The starting design is a 64-residue minibinder of three helices, modelled against the trehalose operon transcriptional repressor of Ligilactobacillus, or possibly one domain of it. All structures and binding effects described here come from computation, and none has been measured.

Target sequence: MAKSKGSVVLDIQKFTFPISGITSFKELNRSLNMHAKTTVLKQVNTLAPKRFMDINIDNQQAIFVERLRTIDDLPVVLDQDYLLTPPVSSLPAGVAEDSIYEYLEKELHLKVSYATKAITVEKAADDIAEKLQLDDDKLVVIVRSLSYLDDTTLFQLTSSYHRPDKFKFIDFARRKKI

Starting design: NEYERLKKEFLDAFYEYMDKYNNGDPDVEEYYEKFKEAFERFLEYLKKYDPESALLLLLLFMSH

In silico complex, binder last:
């Protein structure tokens, strides 16, 4: 199995964020409560990166949140989010363990609309590899996202690190080196 | 079986959409809609028969 190109960069414009999708995620999250857990590793006010996915984010204040998702005590996803302030004015303690988007919509009245995404497979930095307990090759699937409100306001920058061995339904090495 | 069929349809639509998007194809929105439909069918199946995989798929493709 040759990974002759090393990485795949995929850009996805617009994901649907329907009300039914929100309900289904909450229902699924409830049914897996004993199997899926979210741990907030860090939440701090900081500056957003000056550049993310080729967009300049000059001197933007943000709330940085790092969350580890485990299933059966195995880390499967590490999320690193910058919630831009404005428009995200606050994030009370406890919200990130539950649902950030429910809070944004119900308490801050923000209308989350779509995200532009890019997916790559890269060698992880050591601290990411340790948090996700990655194999010795340190390969990780990274989904980077720019998320927008319905008025096209950018409100969130996401780097989501996924264990490649848990994604049996996606073959990120499918592009054959012919 | 139904799982393998839905997965294949999803993956084929996903990679085709990615190809059209990355090549700047003027018909990319048509392929996005095909991808979205295949995603929703596969997700609906997973929600019923493999909720862990449904969660992982949601974590990969949607924001939380």
């Amino acid at each position: 199995m040759a990974k002759s190109k090393g990485s795949v960069v995929l850009d996805i414009q617009k994901f649907t964020f329907p009300i039914s999708g929100i309900t289904s995620f909450k229902e699924l999250n409830r049914s897996l409560n004993m199997h899926a857990k979210t741990t907030v590793l860090k939440q701090v006010n900081t500056l957003a990166p000056k550049r993310f996915m080729d967009i300049n984010i000059d001197n933007q204040q943000a709330i940085f949140v790092e969350r580890l998702r485990t299933i059966d005590d195995l880390p499967v996803v590490l999320d690193q989010d910058y919630l831009l302030t404005p428009p995200v004015s606050s994030l009370p303690a406890g919200v990130a363990e539950d649902s950030i988007y429910e809070y944004l919509e119900k308490e801050l009245h923000l209308k989350v609309s779509y995200a532009t995404k890019a997916i790559t497979v890269e060698k992880a930095a050591d601290d990411i590899a340790e948090k996700l307990q990655l194999d010795d090759d340190k390969l990780v699937v990274i989904v980077r996202s720019l998320s927008y409100l319905d008025d096209t306001t950018l409100f969130q920058l996401t780097s989501s690190y996924h264990r490649p061995d848990k994604f049996k339904f996606i073959d990120f090495a499918r592009r054959k080196k012919i | 079986n139904e799982y393998e069929r839905l997965k294949k349809e999803f993956l084929d639509a996903f990679y085709e959409y990615m190809d059209k998007y990355n090549n700047g194809d003027p018909d990319v929105e048509e392929y996005y809609e095909k991808f979205k439909e295949a995603f929703e069918r596969f997700l609906e199946y997973l929600k019923k028969y493999d909720p862990e995989s449904a969660l992982l798929l949601l974590l990969l493709f949607m924001s939380h």

Helix 3 supplies most of the interface. Its run of hydrophobic residues from Leu55 to Met62 lies against target side chains that include Phe15, Phe17, Phe25, Ile71, Phe167 and Phe169. Helix 1 reaches target Ile12, Gln13, Phe169 and Ile170, while helix 2 sets Phe42 against target Phe169. Each candidate is made from the reference, the best design so far, and compared with it.

The first candidate carries Lys47Arg and Ser53Trp. Lys47 in helix 2 only grazes target Ser24, and Ser53 in helix 3 rests on target Phe169. This is a poorer predicted binder. The tryptophan spreads over target Phe167, Lys168 and Phe169, but binder Leu55, Leu56 and Leu59 all lose packing. The large ring may unsettle its neighbours, though its effect cannot be separated from the arginine's.

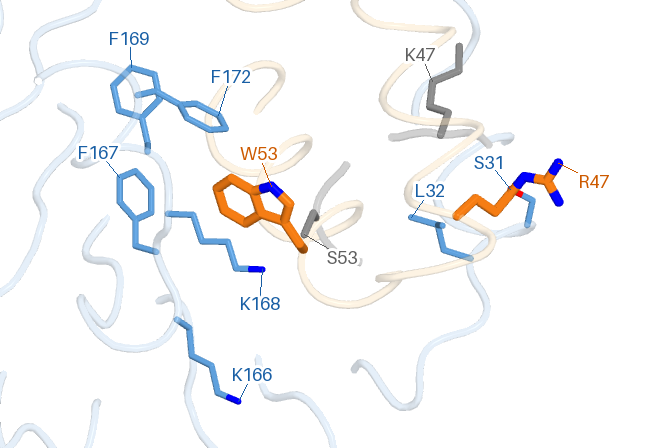
Ser53Trp and Lys47Arg, with old side chains gray, new ones orange, and target residues such as Ser31, Lys168 and Phe169 blue. Throughout, dashed lines are the polar contacts of just the one model drawn; the description keeps to bonds found in a majority of the models.

Glu52Met and Leu55Val both alter helix 3. Glu52 touches target Ile71 and forms a salt bridge with Lys166, while Leu55 lies against target Phe25 and Leu32. The pair is predicted to diminish binding. Both new side chains reach target Met34 and Ile71, but this apparently does not repay the loss of the salt bridge and the Leu32 contact.

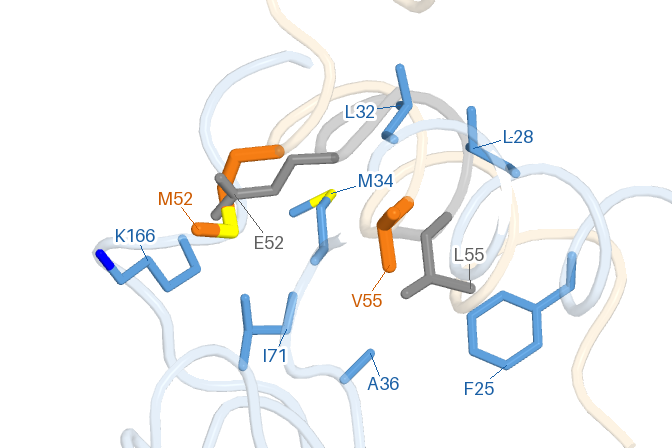
Leu55Val and Glu52Met beside target Phe25, Met34, Ile71 and Lys166.

Next come Phe42Leu and Leu58Ser, at residues that touch target Phe169 and Phe25, respectively. These edits are expected to reduce affinity. Leu42 still meets Phe169, whereas Ser58 hardly reaches Phe25, and helix 1 trades some packing on target Ile170 for Phe172. The smaller side chains probably cover the target's aromatic rings less well.

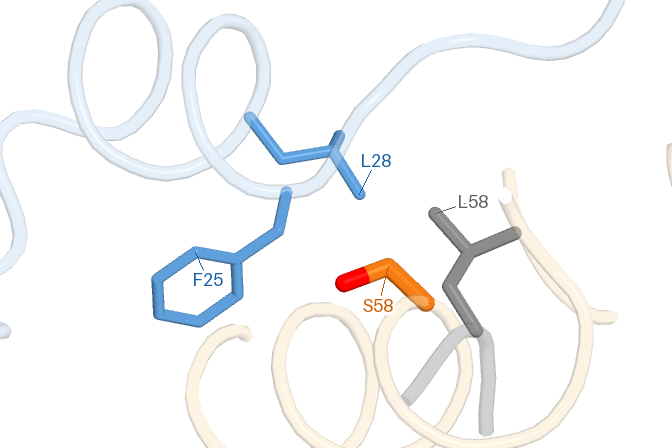
Leu58Ser next to target Phe25 and Leu28.

Another candidate combines Lys47Arg, Ser53Pro and Leu60Phe. Lys47 brushes target Ser24, Ser53 meets target Phe169, and Leu60 sits among target Val143, His162 and Phe167. The result is a far poorer predicted binder, with no reliable placement on the target. Proline is the natural suspect, since it lacks the backbone amide hydrogen that a helix uses for hydrogen bonding.

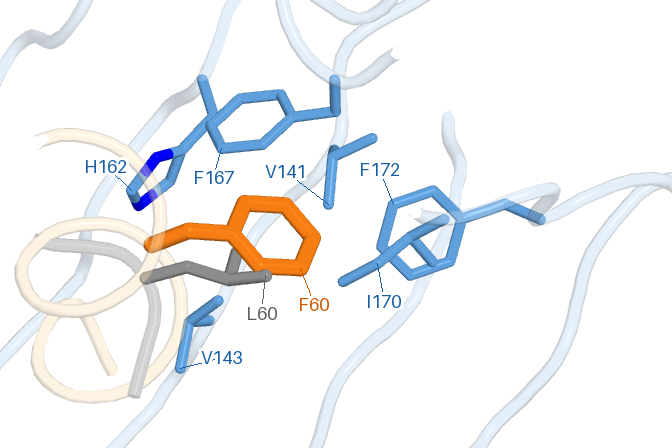
Leu60Phe laid onto the reference pose, near target Val143, His162 and Phe167.

Phe10Val, Tyr21Ser and Ser53Met span helices 1 and 3. Phe10 skims target Ile170, Tyr21 leans on target Gln13, and Ser53 lies on target Phe169. Together the edits are predicted to diminish binding. Val10 finds Phe169, but neither Ser21 nor Met53 holds a lasting contact, and binder Leu56 and Leu60 lose some packing. The cost may be spread across these sites.

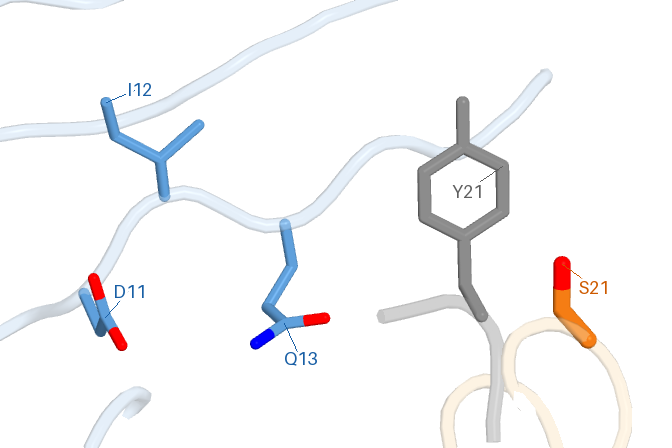
Tyr21Ser with target Asp11, Ile12 and Gln13.

In helix 2, Tyr32Phe removes a hydroxyl from a ring that just reaches target Thr16, and Phe42Tyr adds one to the ring on target Phe169. Predicted binding is about the same, so the starting design remains the reference. Phe32 settles on target Pro18 and Tyr42 keeps Phe169, suggesting that either ring serves at these positions.

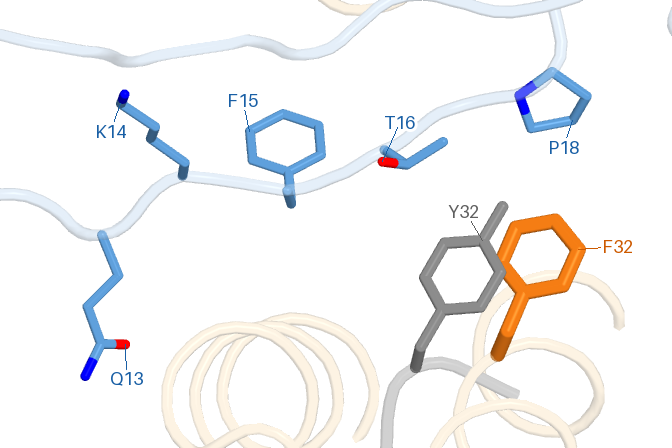
Tyr32Phe near target Phe15, Thr16 and Pro18.

Leu56Met and Leu58Met follow. Leu56 contacts target Ile71, Val76, Lys166 and Phe169, and Leu58 contacts target Phe25. Expected affinity hardly moves, and neither edit is kept. Met56 retains its partners apart from Ile71, while Met58 turns to target Ser24 and Leu28. Flexible, nonpolar methionine seems a fair substitute for leucine here.

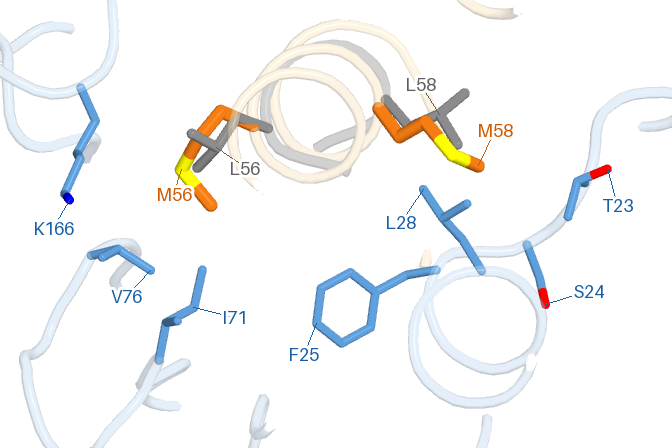
Leu56Met and Leu58Met among target Ser24, Phe25, Leu28, Ile71 and Val76.

The next candidate pairs Lys7Arg with Met62Glu. Lys7 in helix 1 lies along target Phe169, and Met62, at the end of helix 3, touches target Phe17. It is a better predicted binder and becomes the reference. Arg7 keeps the packing and adds hydrogen bonds to the backbone of target Lys168 and Phe169, while Glu62 makes only glancing contacts. Arginine's reach and hydrogen-bond donors offer a plausible explanation, although neither edit is tested alone.

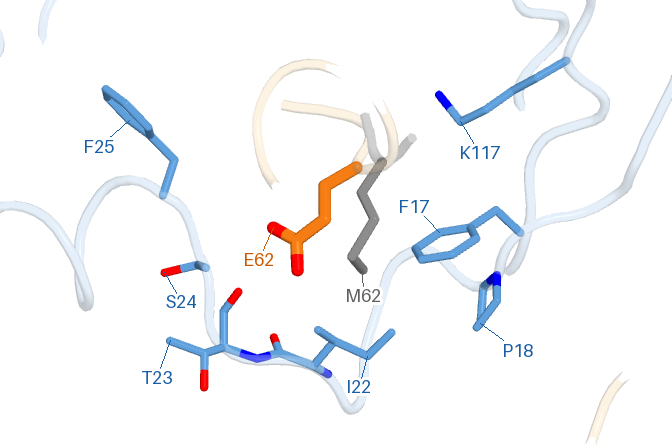
Met62Glu beside target Phe17, Ile22 and Lys117.

Phe42Arg and Phe61Tyr are tried on this background. Phe42 touches target Phe169, and Phe61 in helix 3 nestles against target Phe15, Phe17 and Ile170. The edits are expected to reduce affinity sharply. The binder shifts, with both new residues engaging target Asp171, Arg42 by a salt bridge and Tyr61 by a hydrogen bond. Binder Arg7 also loses part of its hold. The new polar links appear to be a poor exchange for the original aromatic packing.

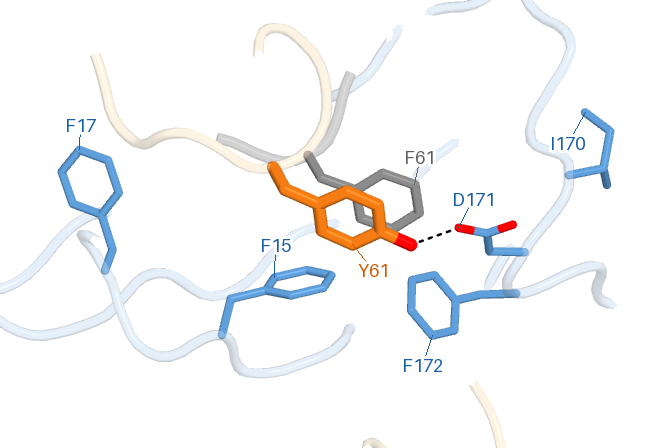
Phe61Tyr with target Phe15, Phe17, Asp171 and Phe172.

Phe39Tyr and His64Asp change a helix 2 ring that rests on target Phe17 and the terminal residue, whose backbone hydrogen-bonds to target Arg67. They are predicted to boost binding, and both join the reference. Tyr39 stays on Phe17. Asp64 hydrogen-bonds to target Ser99 and the backbone of Ile100 and Tyr101, and its own backbone now also engages target Arg69. A carboxylate is well suited to accepting bonds from hydroxyls and backbone amides, which may explain the pair's gain.

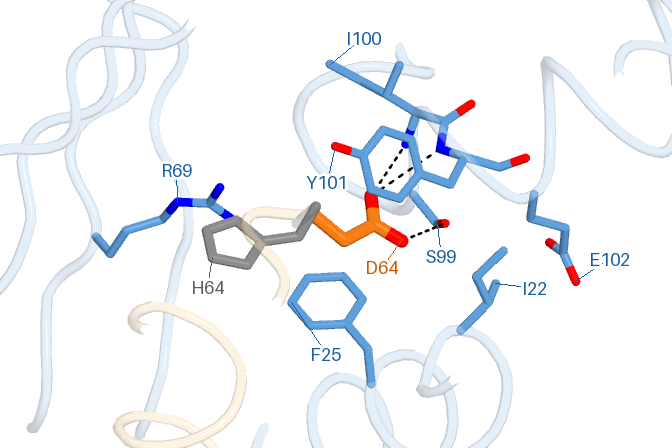
His64Asp near target Arg69, Ser99, Ile100 and Tyr101.

Ala54Ile and Leu59Ile return to helix 3, where Ala54 touches target Leu28 and Leu59 fits against target Phe25, Arg69 and Val77. This candidate is a much poorer predicted binder and cannot be positioned with confidence. Isoleucine branches close to the backbone, so it may crowd a closely seated helix, but there are no dependable contacts to confirm this.

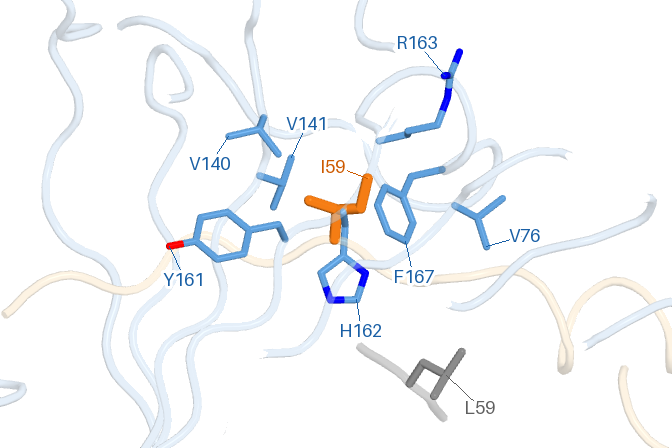
Leu59Ile laid onto the reference pose, with target Val76, His162 and Phe167.

In the same helix come Leu56Val and Glu62Pro. Leu56 lies on target Ile71, Val76 and Phe169, while Glu62 by now touches target Phe17 and hydrogen-bonds to the backbone of Ser20 and Gly21. The edits are predicted to diminish binding greatly. No trustworthy pose emerges. Valine has less reach than leucine and proline can distort a helix, so either could be responsible.

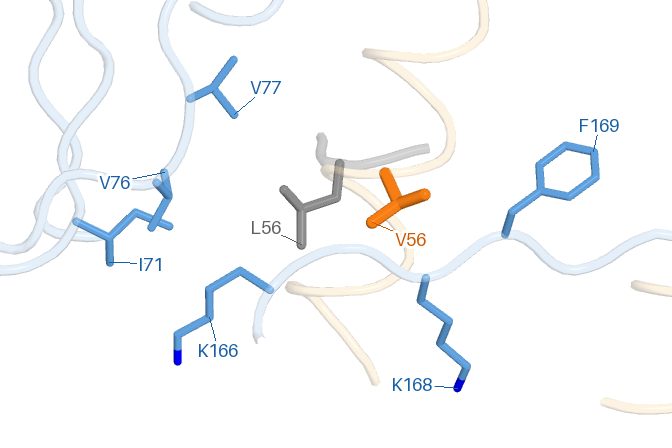
Leu56Val beside target Ile71, Val76 and Phe169.

Leu11Ala, Lys36Leu and Leu58Tyr place one edit in each helix. Leu11 touches target Phe169 and Ile170, Lys36 target Pro18, and Leu58 target Ser24 and Phe25. The combination is expected to enhance affinity, and all three are carried forward. Tyr58 lies across target Thr23, Ser24, Phe25 and Leu28, hydrogen-bonding to the backbone of Thr23 and Phe25. Leu36 covers target Phe17 as well as Pro18, while Ala11 nearly loses contact. The added packing and backbone bonds probably outweigh what the alanine gives up.

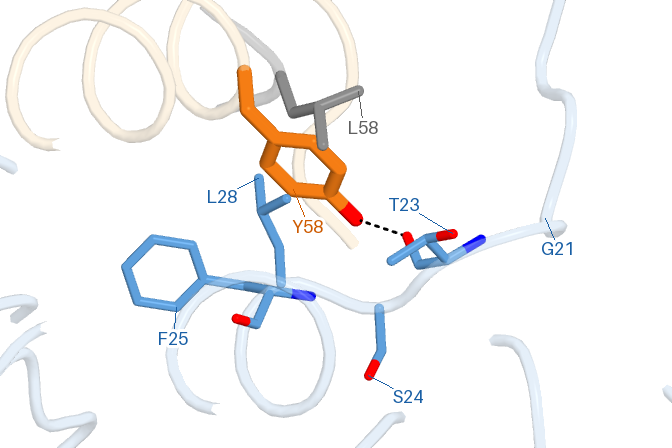
Leu58Tyr with target Thr23, Ser24, Phe25 and Leu28.

Lys34Arg, Ser53Lys and Leu60Phe make the next candidate. Lys34 in helix 2 has no lasting partner on the target, Ser53 meets target Phe169, and Leu60 touches target His162 and Phe167. Predicted binding is essentially unchanged, and the reference stands. Arg34 stays clear of the interface, and Phe60 reaches further, to target Ile119, Val143 and Phe172. Lys53 keeps Phe169, which suggests that length alone does not explain the earlier results with tryptophan and methionine there.

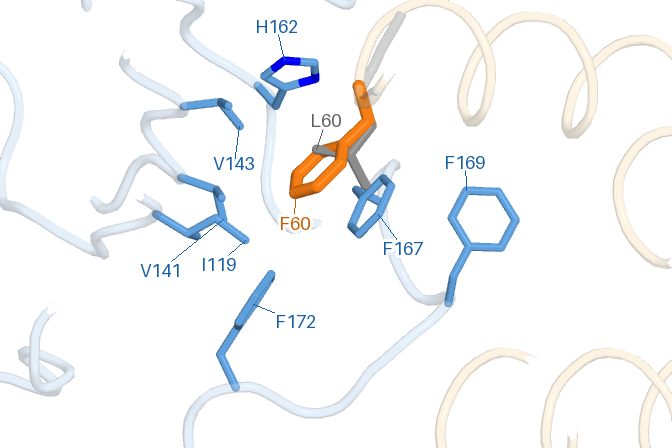
Leu60Phe among target Ile119, Val143, His162, Phe167 and Phe172.

Leu60Phe is then paired with Tyr21Phe. Leu60 has the same neighbours as before, and Tyr21 lies on target Lys14 and Phe15 while hydrogen-bonding to Thr16. The candidate is neither a better nor a poorer predicted binder, and is set aside. Phe21 preserves the packing without the hydrogen bond, and Phe60 again broadens its contacts. Either both edits matter little or their effects cancel.

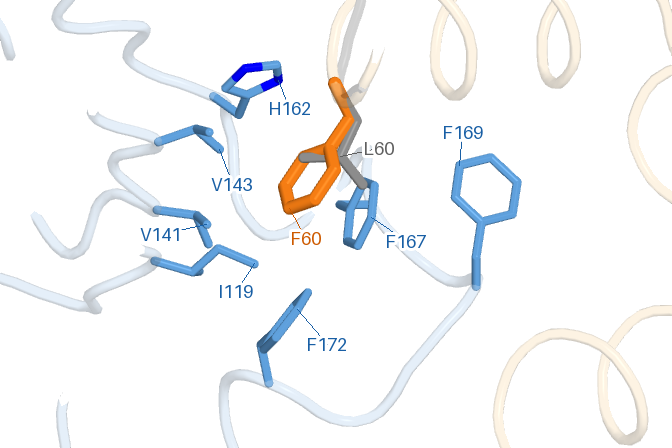
Leu60Phe with target Ile119, His162, Phe167 and Phe172.

Tyr21Phe, Lys34Arg and Leu60Phe are also tried together, replacing the tyrosine on target Lys14 and Phe15, the unengaged lysine, and the leucine on target His162 and Phe167. Expected affinity stays level, leaving the reference in place. Phe21 keeps its packing, Arg34 finds no partner, and Phe60 adds target Ile119 and Val143. Touching more of the target evidently need not improve a prediction.

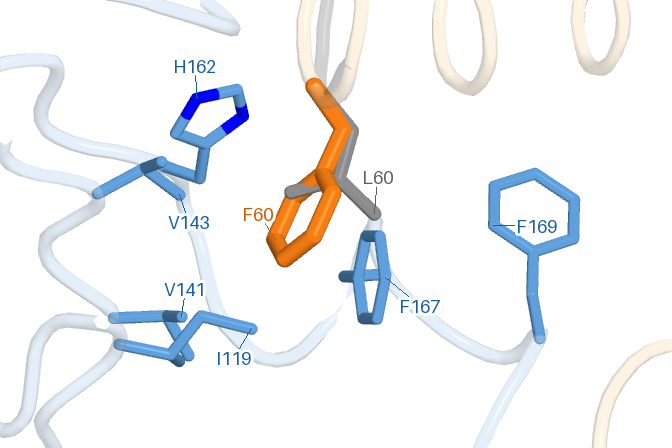
Leu60Phe near target Ile119, Val143, His162 and Phe167.

Phe14Ile and Pro51Met act on separate patches. Phe14 in helix 1 contacts target Phe15, Ile119 and Ile170, and Pro51 begins helix 3 against target Leu32 and Met34. The edits are expected to reduce affinity severely. The binder's placement becomes uncertain, so any explanation is tentative: isoleucine may not fill the ring's space, and the proline may help define where the helix starts.

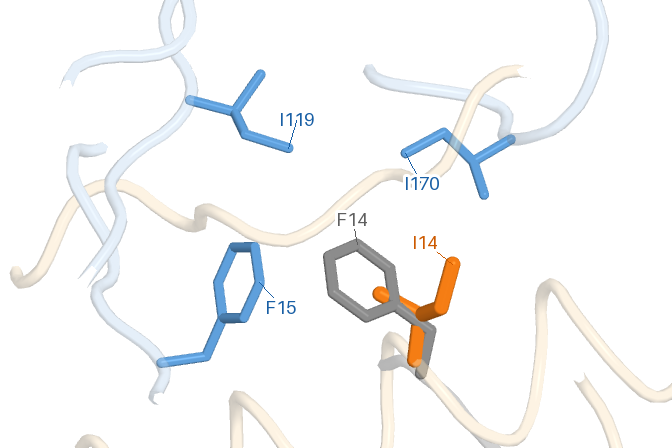
Phe14Ile laid onto the reference pose, beside target Phe15, Ile119 and Ile170.

Leu57Tyr and Phe61Ala edit helix 3, where Leu57 touches target Phe169 and Phe61 sits against target Phe15 and Phe17. This gives a poorer predicted binder. Tyr57 gains a hydrogen bond to the backbone of target Lys168, but binder Arg7 loses its hold on target Phe169, and Ala61 no longer reaches target Phe15. Displacing the arginine and removing the ring may both contribute.

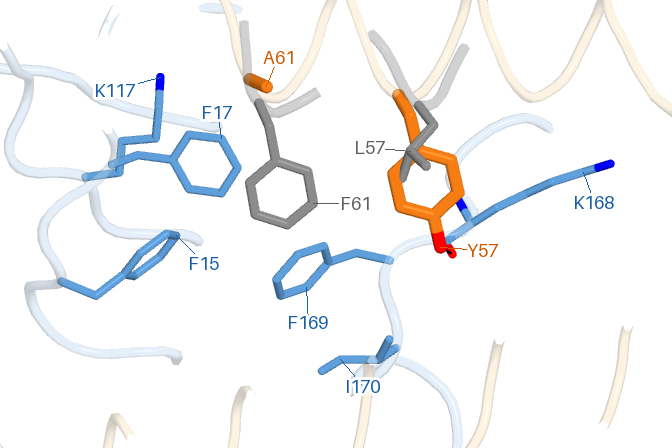
Phe61Ala and Leu57Tyr with target Phe15, Phe17, Lys168 and Phe169.

The best design overall carries Lys7Arg, Leu11Ala, Lys36Leu, Phe39Tyr, Leu58Tyr, Met62Glu and His64Asp. It is a far better predicted binder than the starting design, and its interface is modelled with confidence.

Final design: NEYERLRKEFADAFYEYMDKYNNGDPDVEEYYEKFLEAYERFLEYLKKYDPESALLLYLLFESD

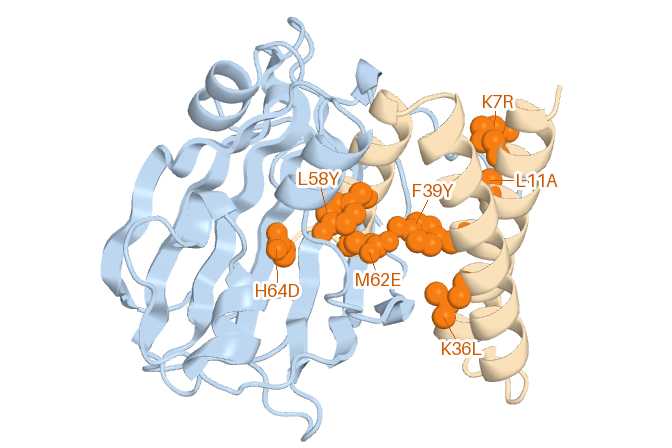
The whole final complex, with the target pale blue, the binder pale orange, and side chains that differ from the start as orange spheres.

Against this target, the predictions favor a hydrophobic helix 3 supported by aromatic residues from the other helices. Binder leucines 55, 56, 57 and 59 cover the surface around target Phe25, Ile71 and Phe169, while binder Phe14 and Phe61 meet target Phe15. Binder Leu36 and Tyr39 add cover on target Phe17, and position 42 seems to need a ring against target Phe169. Methionine appears tolerated at binder position 56, and phenylalanine at 60. Binder Pro51 and the salt-bridging Glu52 look worth preserving.

Each predicted gain comes with new hydrogen bonds to the target's backbone, from binder Arg7, Asp64 or Tyr58, although those of Asp64 are not a steady feature of the final model. Because the edits come in groups, preferences at single positions remain inferences. With that caution, the predictions argue against new prolines or beta-branched residues in helix 3, tryptophan or methionine at 53, smaller side chains at 14, 21, 58 or 61, and trading the aromatic packing at 42 and 61 for polar contacts.